Client: The target is a DUF3224 domain-containing protein from an Acidobacteriota bacterium, possibly one domain of a longer chain. The binder is an 89-residue minibinder.
Target sequence: MASSGEYSFTRTGFTLTETSPGVLTHVTSFEGSATEFNAPLGSLSYSQPLSEGGASSGTCTWVAKTILEDGTVLADIAHGTFERIGMELRVRIKLNHDLSDGRKLRTEGILNHADGSWTGTYVEVS
Starting binder sequence: SEMRREVLEAERPAAALEAFAEELMARNEGGLKQINAQQRPNGTVTLEVIFDPDSKDPEGQERTARLAEELAQAYEEAAARRRRRRRRQ

In silico complex, binder last:
């Protein structure tokens, strides 16, 4: 039986950068908690041509560090997709994670741009 | 400014702030290359703007920096208003 849990993040800031001519990269920083992970801190990013602003879906990358109760620091790199839900400010985020201890997680959650909350669930898939 | 008022009066101030930050990037006045926003849980926000060092548009840079400051202050005030409403329980 794979382990599972919940996560709850709050947006702490964002950065908009022109990373190459006409390409806008949006990075949003988060901090929060999860069932088995202490003090996760990370950022969610995606890039788009400026002319394609307002896209309803795309790919995104999550990078983070988290600390276990015994003080072990884990790195977390994930790739996946975002999808705007209807015409509202809520976005579904689905990610496949590689943790630095070899574990792999799958997550799904909702980012609400109106209040900066991002909550969801994770399952260990290997 | 008009952006300031819109953030103050927005139903969703955080979304308005992001939308105006994206608009500032699109305007590209002064050679704007990056906006960095830090948002704390209490609603405090700062918007740092970084320009292309080769830009020759100091007036555009000044306008952009002033707008960013106004947006951050408007968001902070809007967040304070929401905190007052929550305390009335």
Where does the binder sit?

Consultant: It sits mainly along one edge strand of the target, R11 to E18, with L24, H26 and the loop residues L50, L89, H113 and A114 nearby. The binder's first strand, K33 to Q39, pairs with that edge through backbone H-bonds, while its second helix covers F14 and L16. At the helix's near end, the loop residue R12 touches the target's A114. All of this is modelled: structures and binding effects alike are computed, not measured, and could be wrong.

Client: Take the binder's loop after helix 2 first. What does N to G at position 28 do?

Consultant: The mutation is computed to be favorable, so G28 enters the working design. Neither N28 nor G28 has a steady contact with the target, so the contacts don't explain the gain. Any benefit is probably indirect, perhaps because the smaller residue suits this loop.

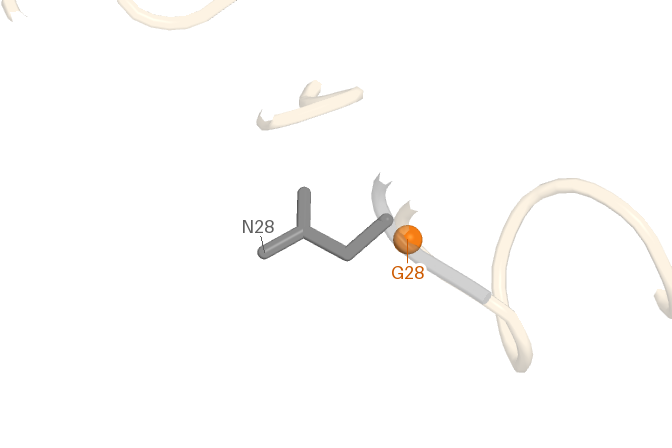
Close-up of N28G, with the old side chain in gray and the new one in orange; no target residue is close enough to be drawn. Throughout, dashed lines are the polar contacts of just the one model drawn; the description keeps to bonds found in a majority of the models.

Client: Now the binder's strand. What about Q to D at position 34?

Consultant: This one is expected to reduce affinity, and Q34 stays. Q34 lies against the target's T15 and T17 and makes an H-bond to T17. D34 keeps the H-bond and the T17 contact but no longer reaches T15. The shorter side chain probably covers less of the threonine pair, and its negative charge has no positive partner among these contacts.

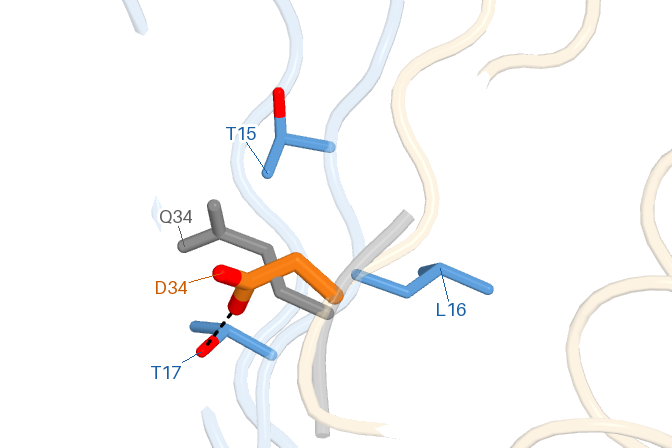
Close-up of Q34D, with the target's T15, L16 and T17.

Client: And A to G at position 14, near the start of helix 2?

Consultant: That variant is computed to be favorable, and G14 joins the working design. A14 only grazes the target's R11; G14 lies lightly against R11, H113 and A114, and the binder's M25 gains a contact with the target's E18. A likely reason is size: with no side chain at 14, the helix may settle closer to the target.

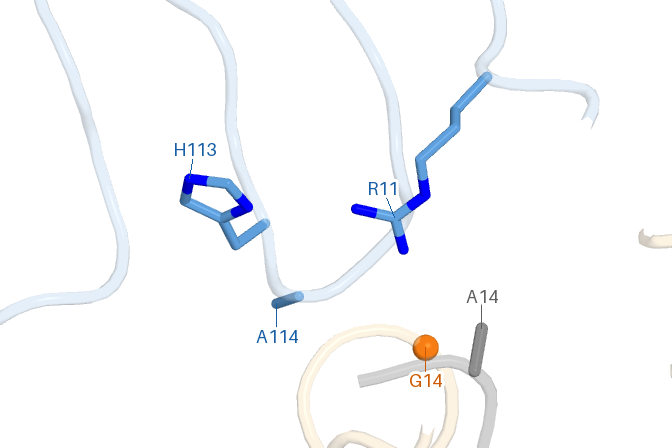
Close-up of A14G, with the target's R11, H113 and A114.

Client: Position 12 is next, in the loop before that helix. What if R becomes D?

Consultant: The mutation is expected to reduce affinity greatly, so R12 remains. R12 packs against the target's A114, whereas with D12 the model no longer gives a trustworthy placement of the binder. D is shorter and negatively charged, and it probably offers little to a small nonpolar residue like A114.

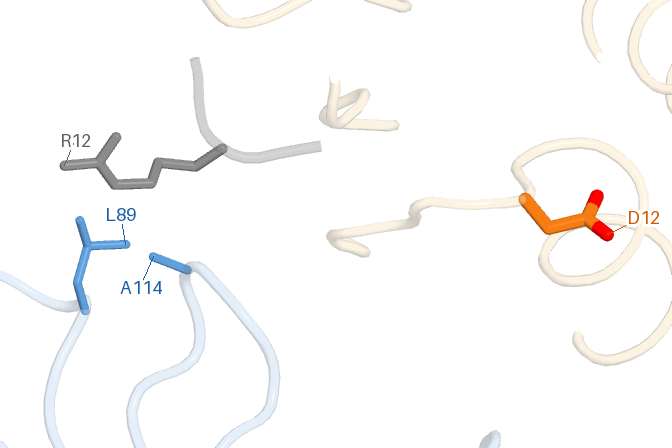
Close-up of R12D, with the variant laid onto the earlier design's pose and the target's L89 and A114.

Client: Consider a double variant: G to E at position 14 and A to R at position 37.

Consultant: The pair is computed to be strongly unfavorable, and neither mutation is kept. E14 makes only slight contact with the target's R11 and F14. R37 keeps its backbone H-bond with F14, touches G13 and F14, and adds a side-chain H-bond to the backbone of T12. Elsewhere, the binder's E18 loses its H-bond to H113, and Q39 loses its backbone H-bond with T12. Two bulky charged residues near F14 may disturb the fit, but the variant can't show which one matters more.

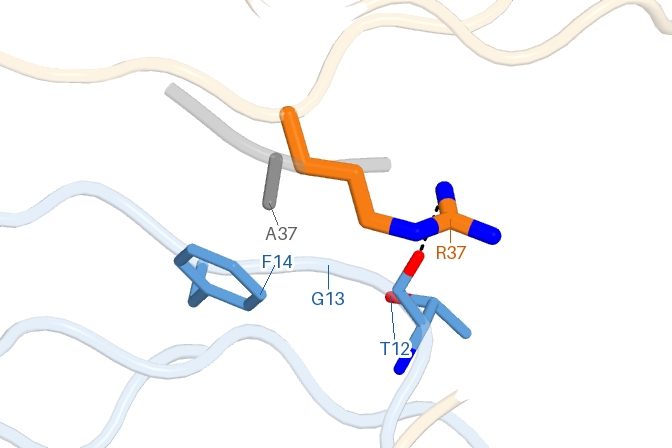
Close-up of A37R, with the target's T12, G13 and F14.

Client: What happens with E to D at the binder's position 18?

Consultant: It is expected to reduce affinity, so E18 stays. In the working design, the binder's E18 forms a salt bridge with the target's R11, packs against F14 and H-bonds to H113. D18 loses all three and makes an H-bond to H26 instead. The charge is the same, so the shorter reach is the likely problem.

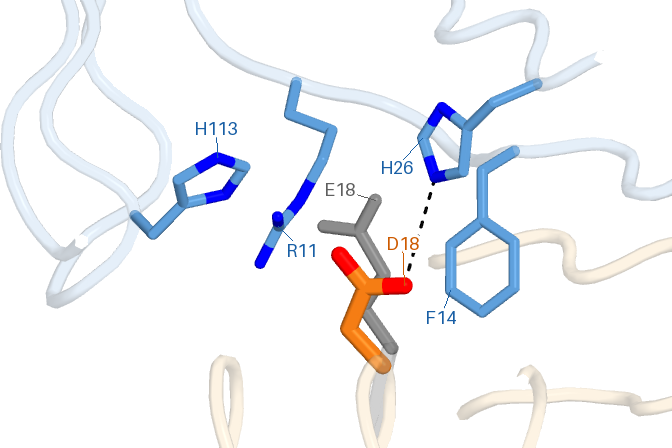
Close-up of E18D, with the target's R11, F14, H26 and H113.

Client: Further along the helix, M to L at position 25?

Consultant: This variant is computed to be strongly unfavorable, and M25 remains. M25 packs against the target's L16, T17, E18 and L24. L25 keeps all of these except E18, and the binder's Q34 loses its H-bond to T17. Both side chains are nonpolar, so M's greater length may matter here, though these modest contact changes don't fully account for so large a drop.

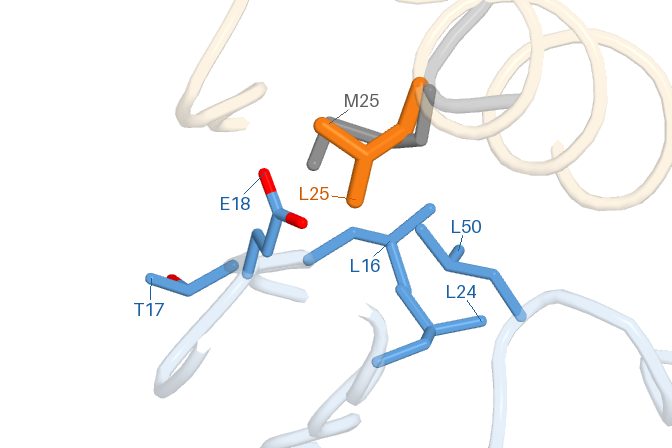
Close-up of M25L, with the target's L16, T17, E18, L24 and L50.

Client: Another pair: R to H at position 12, with A to E at position 79 in helix 3.

Consultant: Together they are computed to be favorable, and both enter the working design. H12 still packs against the target's A114, as R12 does, and position 79 has no steady target contact before or after. The contacts therefore don't explain the gain, and it can't be assigned to either mutation.

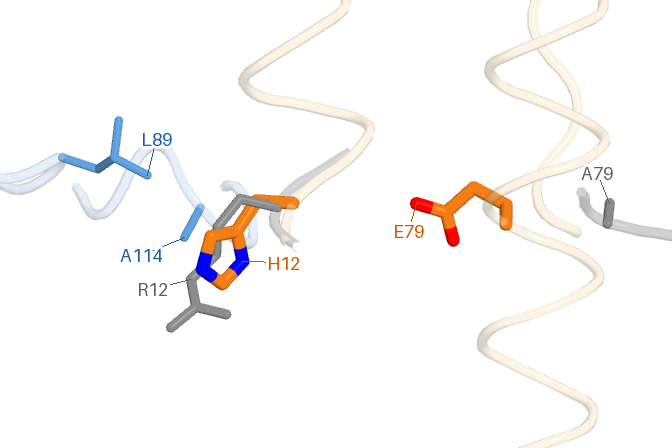
Close-up of R12H and A79E, with the target's L89 and A114.

Client: With H now at position 12, what does changing it to D do?

Consultant: That is expected to reduce affinity greatly, and H12 stays. H12 packs against A114; with D12, the predicted placement again becomes unreliable. The small, negatively charged side chain is the likely culprit, since it suits this nonpolar neighbor poorly.

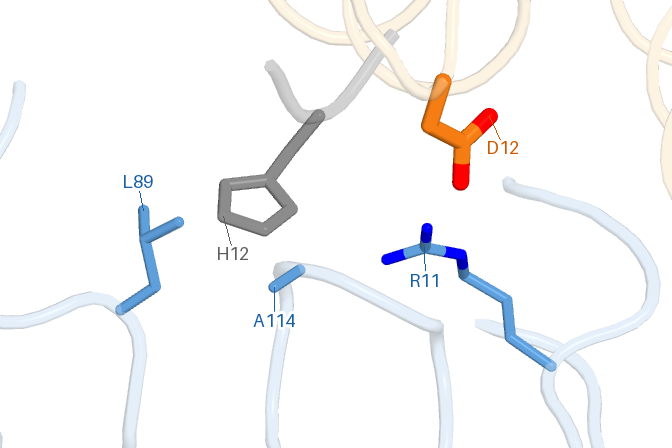
Close-up of H12D, with the variant laid onto the earlier design's pose and the target's R11, L89 and A114.

Client: How about A to E at position 21, in the middle of the interface helix?

Consultant: The mutation is computed to be strongly unfavorable, so A21 is retained. A21 packs against the target's F14, and the model can't place the E21 variant with confidence. A larger, charged side chain probably fits badly where a small nonpolar one meets an aromatic ring.

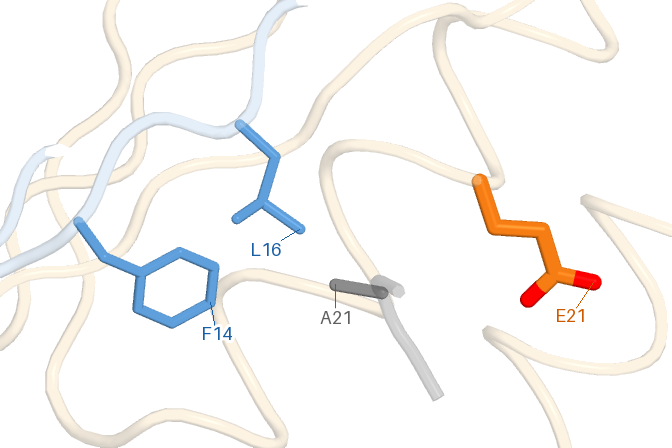
Close-up of A21E, with the variant laid onto the earlier design's pose and the target's F14 and L16.

Client: At the start of the binder's strand, K to R at position 33 looks conservative. Is it?

Consultant: Not by these predictions: it is expected to reduce affinity greatly, and K33 stays. K33 pairs with the target's E18 twice, through a backbone H-bond and a salt bridge, but the R33 variant has no dependable placement. R keeps the positive charge, so charge alone can't explain the loss. Its bulkier end group may fit less well, but that is a tentative reading.

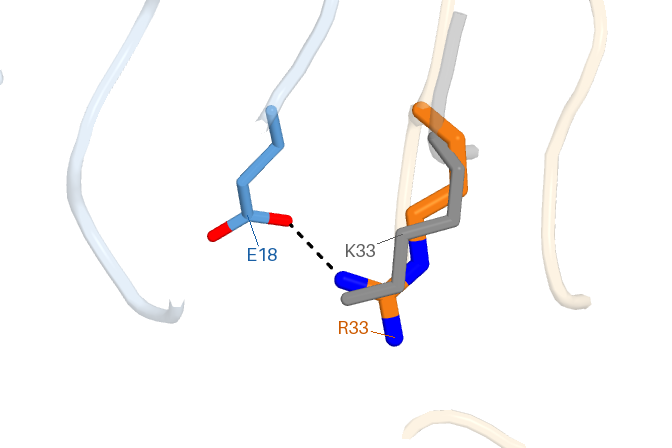
Close-up of K33R, with the target's E18.

Client: Back at position 34, what does Q to Y do?

Consultant: It is expected to reduce affinity, and Q34 is kept. Q34 touches T15 and T17 and H-bonds to T17; Y34 touches only T15. The bulky aromatic ring probably suits this threonine pair less well than a slimmer polar side chain.

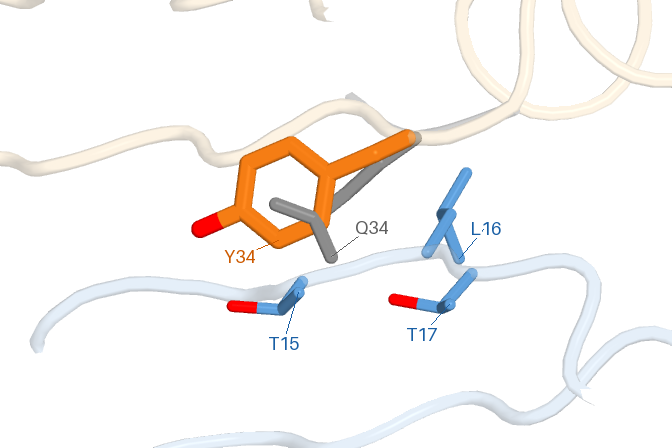
Close-up of Q34Y, with the target's T15, L16 and T17.

Client: Next, two helix mutations at once: G to K at position 14 and A to V at position 21.

Consultant: The double variant is computed to be strongly unfavorable, and both positions stay as they are. G14 only brushes R11, while A21 packs against F14; with K14 and V21, no reliable placement emerges. K14 would put a positive charge near the positive R11, and V21 adds bulk beside F14. Either could contribute, and this variant can't separate them.

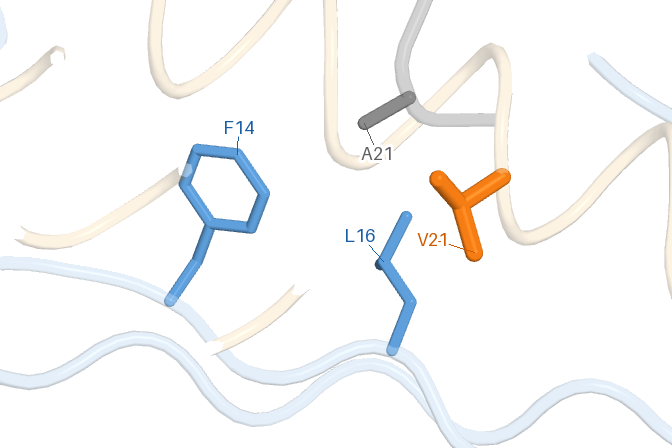
Close-up of A21V, with the variant laid onto the earlier design's pose and the target's F14 and L16.

Client: At the far end of the binder's strand, what about Q to F at position 39?

Consultant: This mutation is computed to be favorable, and F39 joins the working design. Q39 makes an H-bond to the target's R11 and a backbone H-bond with T12. F39 gives up the first, keeps the second and packs across R11, T12, G13 and F14. The broad aromatic side chain probably gains more from that contact than the lost H-bond costs.

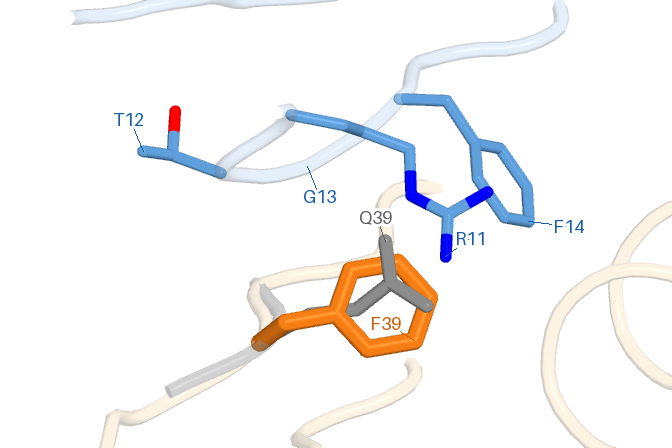
Close-up of Q39F, with the target's R11, T12, G13 and F14.

Client: And I to V at position 35?

Consultant: Affinity is expected to stay about the same, so I35 is kept. Either residue makes the backbone H-bond with the target's L16, which doesn't depend on the side chain. The binder's E22 loses an H-bond to H26, apparently at little net cost.

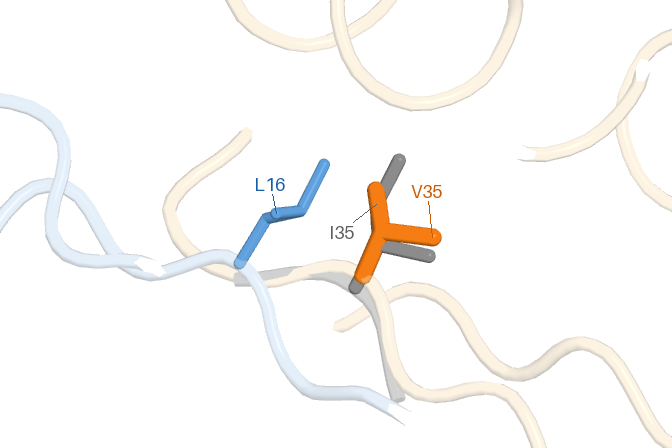
Close-up of I35V, with the target's L16.

Client: Position 12 once more: H to N?

Consultant: The variant is computed to be unfavorable, and H12 remains. Both H12 and N12 pack against the target's L89 and A114, so the direct contacts don't explain the drop. Nearby, the H-bond to H26 passes from the binder's E22 to its E18, and E22 also stops packing against H26. Losing H's aromatic ring may matter, but that is uncertain.

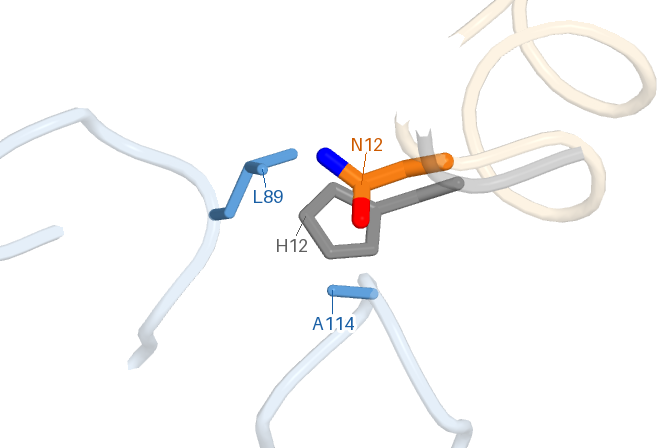
Close-up of H12N, with the target's L89 and A114.

Client: What does A to G at position 37 change?

Consultant: Very little overall: it is predicted to be roughly neutral, and A37 stays. The backbone H-bond with F14 survives, but G37 has no side chain to pack there. The binder's L47 picks up a contact with F14, which may compensate, while E18 loses its H-bond to H113 and E22 its packing on H26.

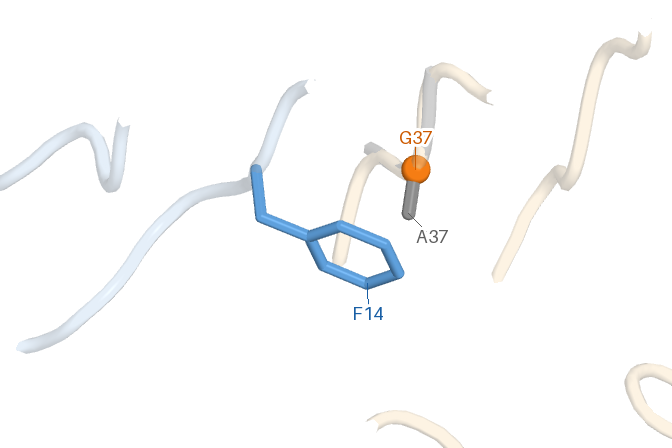
Close-up of A37G, with the target's F14.

Client: N to K at position 36?

Consultant: Again, no clear change in affinity is expected, and N36 is kept. N36 makes an H-bond to the target's T15; K36 packs against T15 instead. One modest contact seems to replace another.

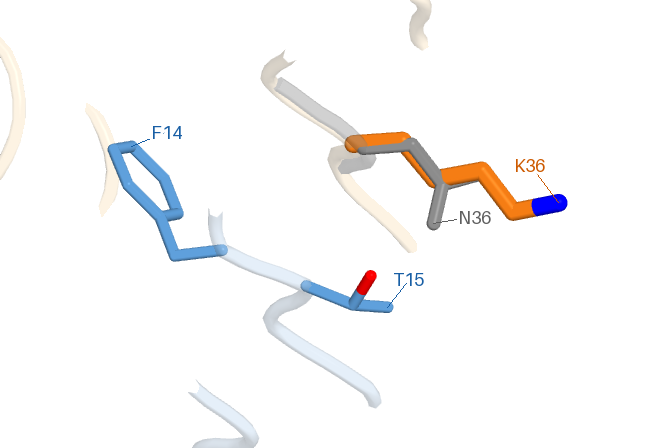
Close-up of N36K, with the target's F14 and T15.

Client: And Q to R at position 34?

Consultant: This is also computed to be about neutral, so Q34 stays. R34 packs against T15 and T17 and H-bonds to T17, just as Q34 does. Both side chains are long and polar, which probably explains why the swap is tolerated.

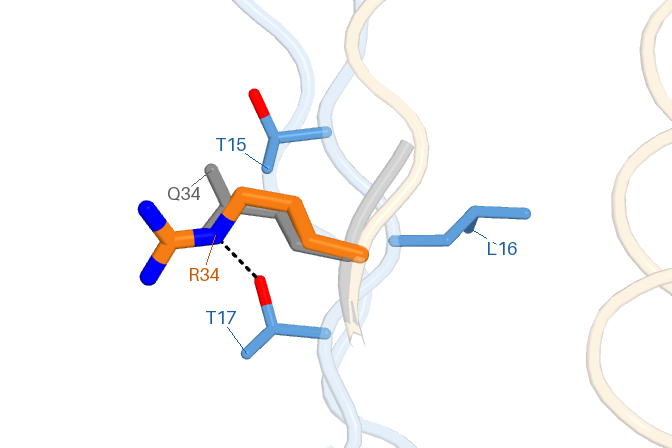
Close-up of Q34R, with the target's T15, L16 and T17.

Client: Which design is the overall best, then?

Consultant: It is the working design carrying R12H, A14G, N28G, Q39F and A79E, and it is computed to be far more favorable than the start.
Final binder sequence: SEMRREVLEAEHPGAALEAFAEELMARGEGGLKQINAQFRPNGTVTLEVIFDPDSKDPEGQERTARLAEELAQAYEEAEARRRRRRRRQ

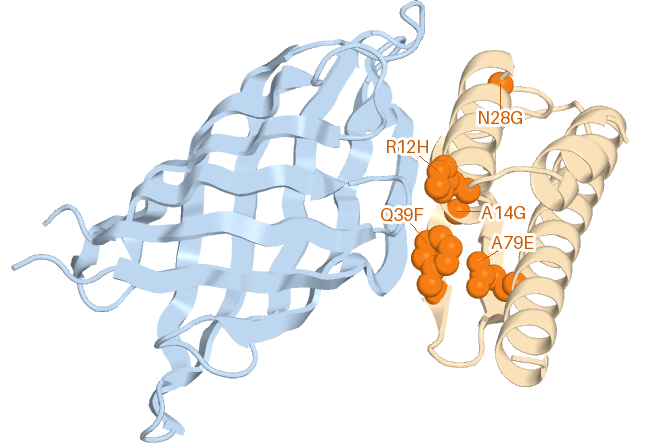
The whole final complex, with the target in pale blue, the binder in pale orange and the side chains that differ from the start as orange spheres.

Client: What does this target want from a binder?

Consultant: The predictions favor a strand paired with the target's R11 to E18 edge and a helix closely fitted over F14 and L16.

On the strand, position 33 favors K, opposite the target's E18; even R is predicted to lose heavily. Position 34 favors a long, polar side chain for T15 and T17: Q and R come out alike, D and Y worse. Positions 35 and 36 tolerate the swaps tried. Position 37 accepts A or G, while R is seen only in a failed pair. Position 39 favors a broad aromatic F over Q.

On the helix, position 18 favors E, long enough to reach R11, and position 25 favors M over L. Position 21 favors a small A against F14: E is strongly unfavorable, and V fails only alongside K14. Position 14 favors G over A; E and K appear only in failed pairs, so their own effects remain open.

In the loop, position 12 should avoid D, which fails against both R and H. H is favored over N, but its advantage over R is unproven because it arrives with A79E. The gain from N28G also lacks a contact-based explanation, so it is a weaker guide to design than the changes at the interface.